Substitutions in a helical minibinder against PurS

The target was PurS from Desulfurococcaceae, a subunit of the purine biosynthesis enzyme phosphoribosylformylglycinamidine synthase. Its site was made largely of loops, bordered by helices and strands, and mixed charged side chains with hydrophobic ones.

Target sequence: MLYQVEVIISLKKGIRDPEAETIHKHLILRKGFDSIKSVRAGKYLLFSVDTDSPEKALEIVKTMCEKLRIYNPVIHDIEVRLSG

Starting binder, 77 residues: SLEAELERLQAEVDRLAREAEQARRDPDRLERIRDELRAQIRQFLAEHGDKAEARYQAANFQEFVDSIEAKIEALRQ

Computed backbone of the complex, before any changes:
């Protein structure tokens, strides 16, 4: 059965994100959206996983991301969740 | 092999990340750390940059360089 697994990779808190800072300071605030107090940016990956259960789908994606270095645990946070 | 070089580069990034945290208020040290990381990424790409996997991994390491550069700019305002 095909399961959809979402992955969001973003820089860890405490590591400056110049893309997010540019979006916030040079686009959002410059145009007067002062109530938006912060921006986080990241990479979104959506995997279609053919496996026996949603729990296995999550495990396969988590293991694959770690083994293949899809993200770097020194600088990134990763979120892995089912979609839909 | 590419895997062996990725393990070595990751270990250097781990070390440089700890050094960057220690130097978080020292832009001159951060510049030296940034320059060292840039040099290692450049050498890695010179040896393996014809492989898409290597270019993907180098881009992840480059995100750290960009973050250090942003920190240096903030400290020098």

The binder faced the site with its first and third helices. All structures and binding outcomes were computed rather than measured. Each variant was made from, and compared with, the best design up to that point, called the working design.

Applied to the starting binder, S67E with A74M was predicted to be detrimental to binding. On the third helix, Ser67 had hydrogen-bonded to the backbone of target Arg16, while Ala74 only grazed that residue. The variant could not be placed reliably, so its contacts offered no explanation.

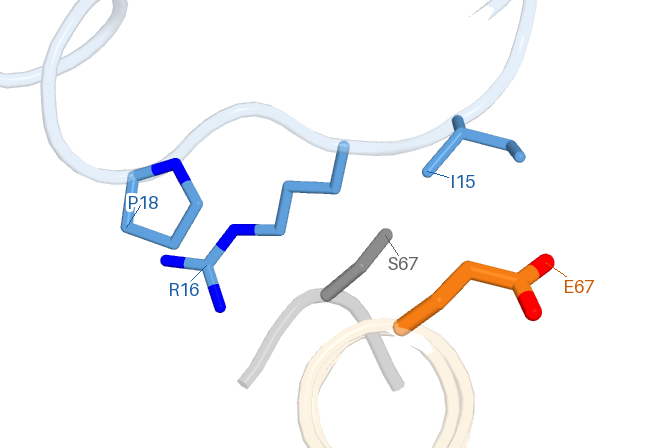
S67E near target Ile15, Arg16 and Pro18, with the old side chain gray, the new one orange and target residues blue. In every panel, a dashed line is a polar contact in that particular model; only those that persist from model to model count as bonds in the text.

The S67W and A74Q variant seemed, in the model, to bind less strongly than the working design. Its placement was also uncertain. Tryptophan may have been too bulky where serine had reached the target backbone, although Gln74 could have contributed.

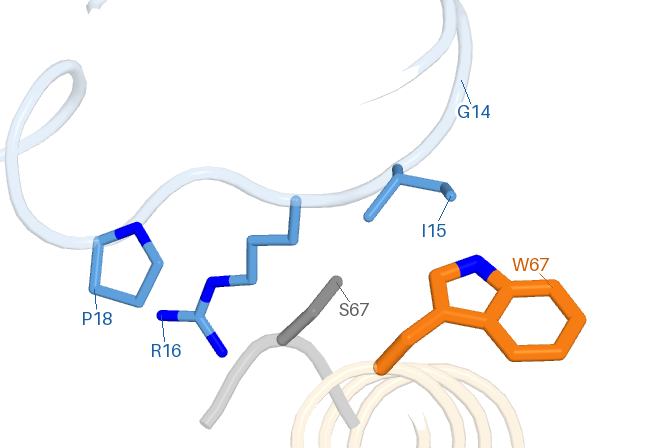
S67W near target Ile15, Arg16 and Pro18.

With N60L and E63Q, both on the third helix, the modelled complex seemed more tightly bound. Asn60 had rested against target His76, and leucine reached Tyr71 as well, plausibly a better match for these rings. Gln63 kept glutamate's hydrogen bond to His76 without the charge. Elsewhere, binder Ala70 gained contact with Arg16, and binder Gln57 lost its bond to the Leu68 backbone. Both substitutions were carried forward, their individual effects unresolved.

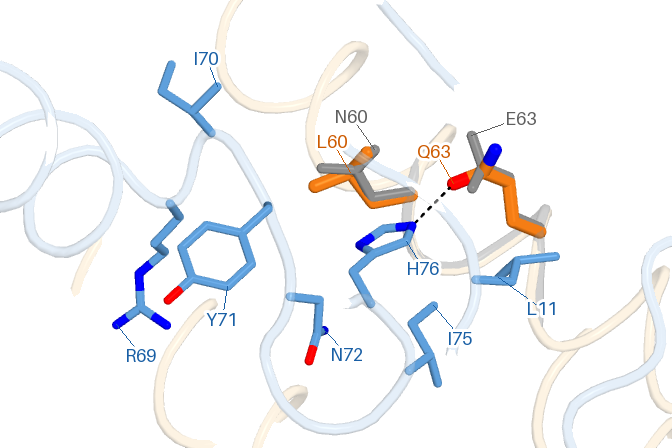
N60L and E63Q near target Tyr71, Ile75 and His76.

With K71D, the binder was predicted to rank above the working design. Lys71, late in the third helix, had lain against target Arg16, pairing two positive charges. Aspartate kept the contact and added a salt bridge, so replacing repulsion with attraction probably explained the gain. Asp71 was retained.

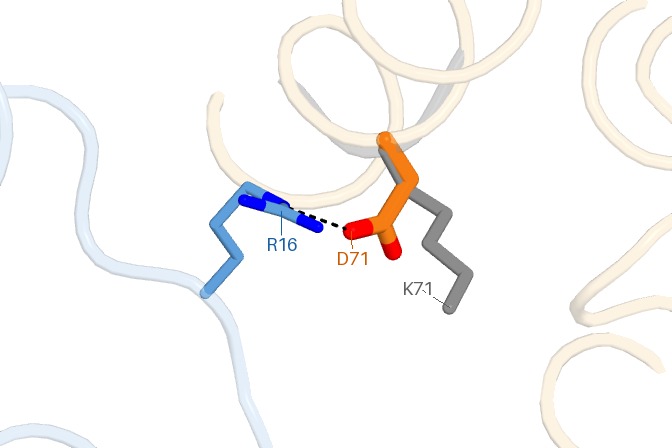
K71D beside target Arg16.

For S67D with A74E, the prediction was a large loss in affinity. Acidic side chains near target Arg16 might have looked attractive, but no dependable binding arrangement emerged. Every replacement of Ser67 had fared poorly, suggesting that its small size and backbone hydrogen bond mattered, though position 74 had always changed too.

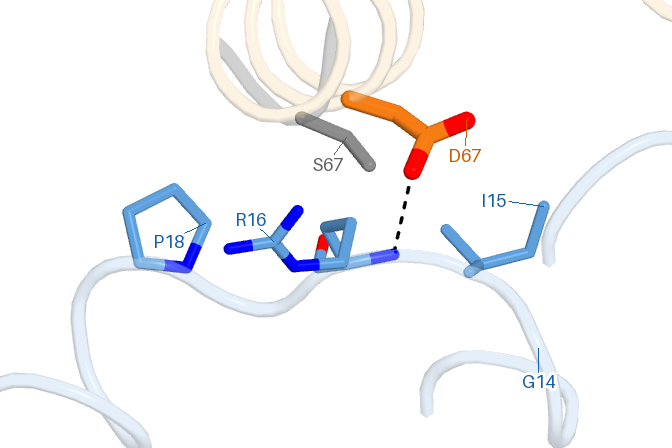
S67D near target Ile15, Arg16 and Pro18.

Incorporating D14Y and A70Y was expected to boost affinity. On the first helix, Asp14 had hardly reached target Val74, whereas tyrosine packed against it. On the third, Ala70 had contacted Arg16, and tyrosine extended across Pro18 and Glu21 too. Binder Phe64 also gained contact with target Ile15. The rings probably covered surface that the shorter side chains had left exposed, and both joined the working design.

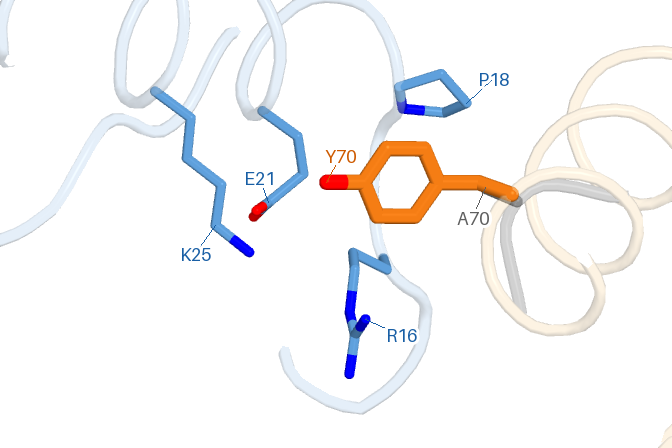
A70Y near target Arg16, Pro18 and Glu21.

Applied next, F61L was predicted to benefit binding. Phe61, on the third helix, had only brushed target Asn72, and leucine lightly touched Asn72 and Ile75. Binder Tyr56 lost its hydrogen bond to target Lys43. These contacts did not explain the gain, but Leu61 was kept.

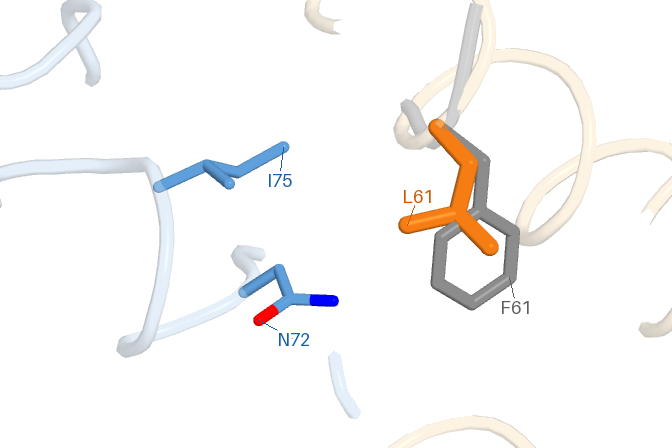
F61L near target Asn72 and Ile75.

The L61F and Y70F variant appeared to bind far less strongly in the model. Phe70 covered the same target residues as tyrosine, Phe61 remained peripheral, and the bond from binder Tyr56 to Lys43 returned. Undoing the previous gain probably accounted for some of the loss, and removing the tyrosine hydroxyl may have added to it.

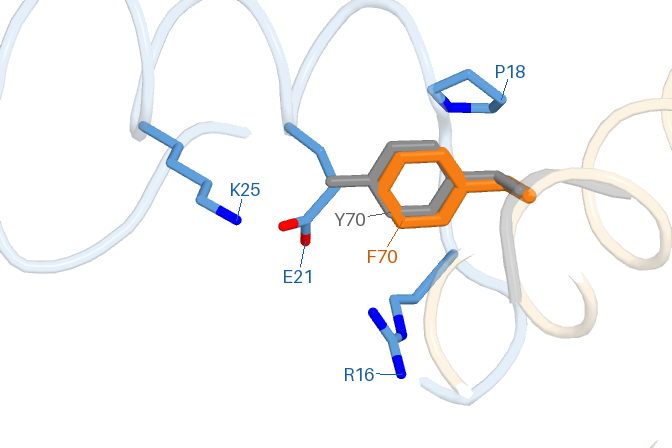
Y70F near target Arg16, Pro18 and Glu21.

With D66F, the complex was predicted to be more loosely bound. Aspartate and phenylalanine at this third-helix position both merely skimmed target Pro18. The ring thus added hydrophobic bulk without finding a surface to cover, though the contacts showed no clear cause for the loss.

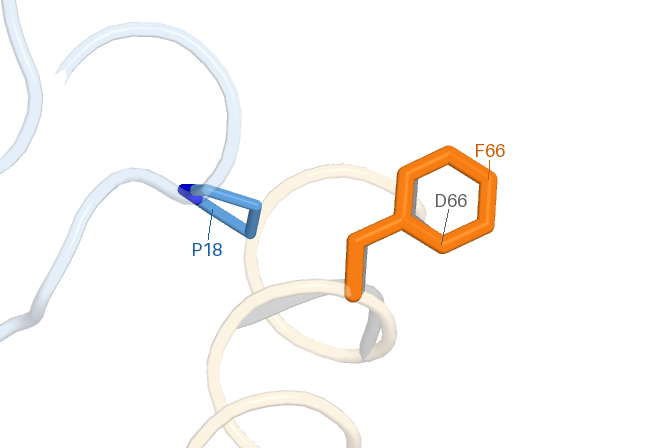
D66F beside target Pro18.

With Y70K, the binder ranked below the working design in predicted binding. Lysine still lay against target Arg16 and Glu21 but lost Pro18, and formed no salt bridge with the glutamate. Aromatic rings pack well on proline, which a flexible, positive chain beside an arginine probably could not make up for.

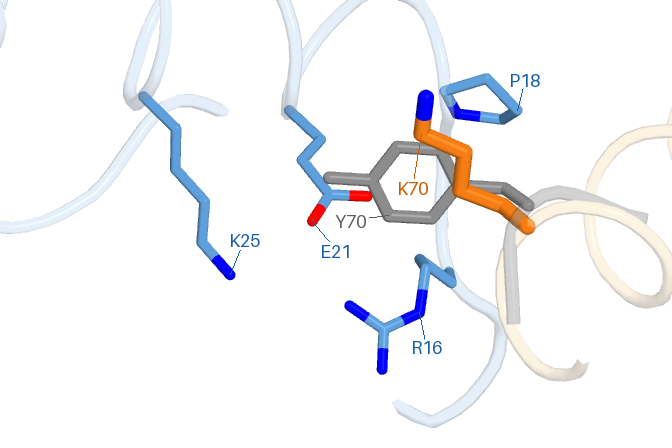
Y70K near target Arg16, Pro18 and Glu21.

The computed verdict on Q10Y was a probable loss in affinity. Gln10, on the first helix, had hydrogen-bonded to target Asn72. Tyrosine traded that bond for packing on Asn72 and Arg69, while binder Glu7 gained a salt bridge to Arg69. The amide pairing was apparently worth more than these additions.

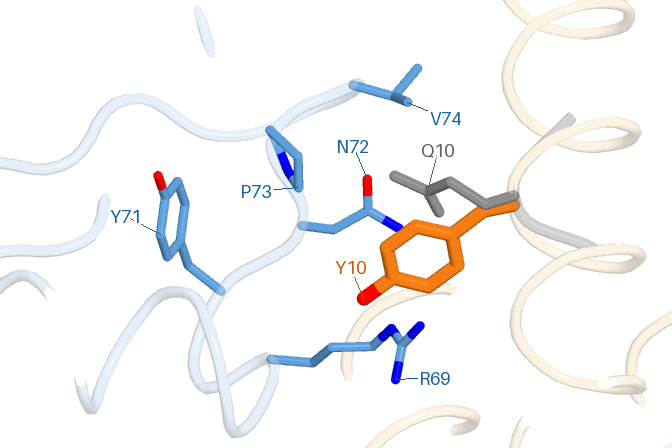
Q10Y near target Arg69, Asn72 and Val74.

Incorporating E3L and Y70W was predicted to reduce affinity sharply. Glu3, at the start of the first helix, had formed a salt bridge with target Arg69, which leucine scarcely reached. Tryptophan contacted the same residues as tyrosine, and binder Gln10 gained packing on Val74. The lost bridge was the more visible cause, but a poor fit of the larger ring could not be excluded.

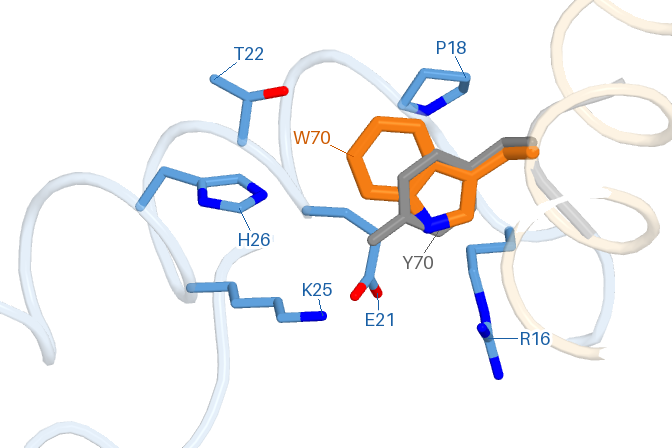
Y70W near target Arg16, Pro18 and Glu21.

E7M was predicted to be neutral for binding. Glu7, on the first helix, had only marginal contact with target Arg69, as did methionine, so little was apparently gained or lost. The working design kept glutamate.

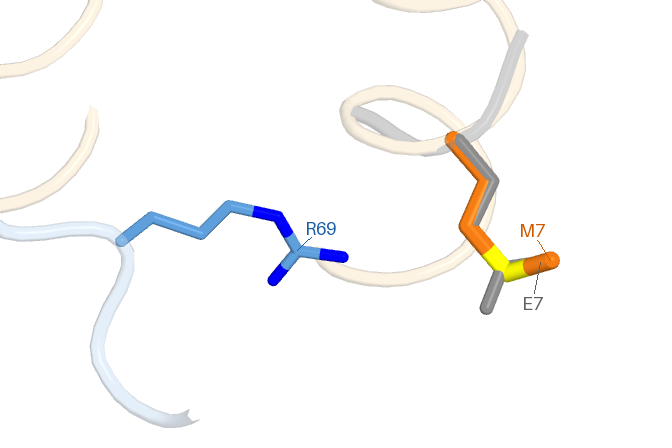
E7M beside target Arg69.

The Q57K and L60N variant was modelled as binding less strongly than the working design. Lys57, on the third helix, still packed on target Arg69, but its hydrogen bond went to the backbone of Leu68 instead of Arg69. Asn60 bonded to the Ile70 backbone and kept His76 but gave up Tyr71, while binder Tyr56 regained Lys43. The added hydrogen bonds apparently did not offset the lost leucine packing, the positive charge near Arg69, or both.

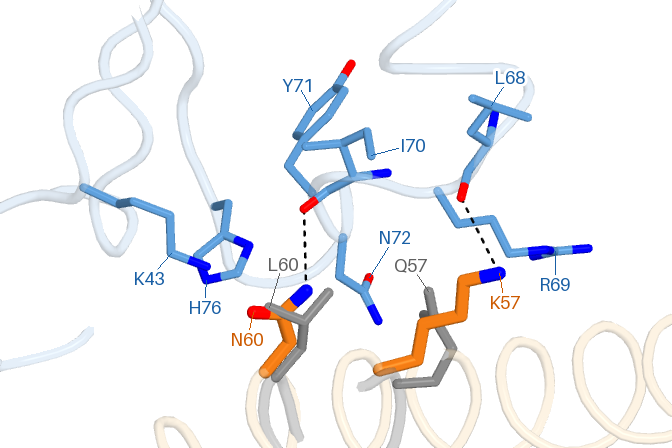
Q57K and L60N near target Leu68, Arg69, Ile70, Tyr71 and His76.

With E7L, the modelled complex seemed about as tightly bound as before. Leucine, like glutamate and methionine, stayed at the fringe of target Arg69, suggesting a tolerant position. It was not adopted.

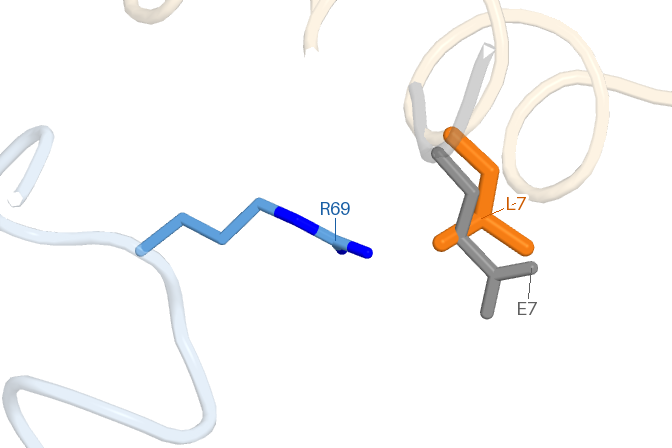
E7L beside target Arg69.

With L61R, the binder was predicted to rank far below the working design. Leucine's light contacts with target Asn72 and Ile75 gave way to a positive charge close to Arg69. Binder Leu6 lost its packing on Arg69, and Phe64 lost Ile15. Repulsion probably disturbed the interface, outweighing a new salt bridge from binder Glu7 to Arg69 and a restored bond from Gln57 to the Leu68 backbone.

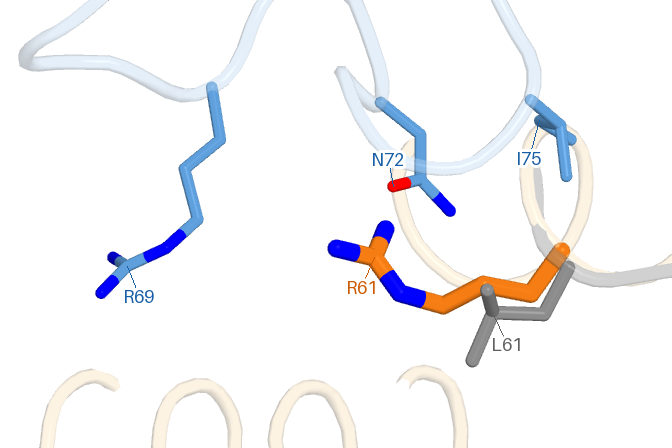
L61R near target Arg69, Asn72 and Ile75.

The best design overall carried D14Y, N60L, F61L, E63Q, A70Y and K71D. Its interface was modelled with confidence, and its predicted binding was far better than that of the starting binder.

Final sequence: SLEAELERLQAEVYRLAREAEQARRDPDRLERIRDELRAQIRQFLAEHGDKAEARYQAALLQQFVDSIEYDIEALRQ

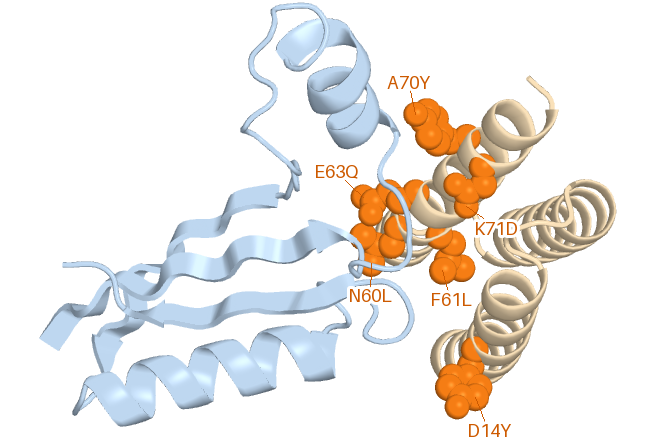
The final complex, with the target pale blue, the binder pale orange and side chains that differ from the start as orange spheres.

Against this target, the predictions favored acidic partners for the arginines, with binder Asp71 facing Arg16 and Glu3 facing Arg69. Hydrophobic and aromatic side chains carried the packing: binder Leu6 on Arg69, Val13 and Tyr14 on Val74, Leu60 on Tyr71 and His76, Phe64 on Ile15 and Ile75, and Tyr70 across Arg16, Pro18 and Glu21. Hydrogen bonds ran from binder Gln10 to Asn72 and Gln63 to His76, and from Tyr56, Gln57 and Ser67 to the target backbone. Position 61 did best with leucine, while position 7 was tolerant.

The predictions disfavored positive charge near either arginine, the aromatic rings tried at binder positions 10, 61 and 66, and variants that replaced Tyr70 or changed Ser67 and Ala74 together. Added bulk seemed most useful where it covered target surface without displacing an existing hydrogen bond or salt bridge.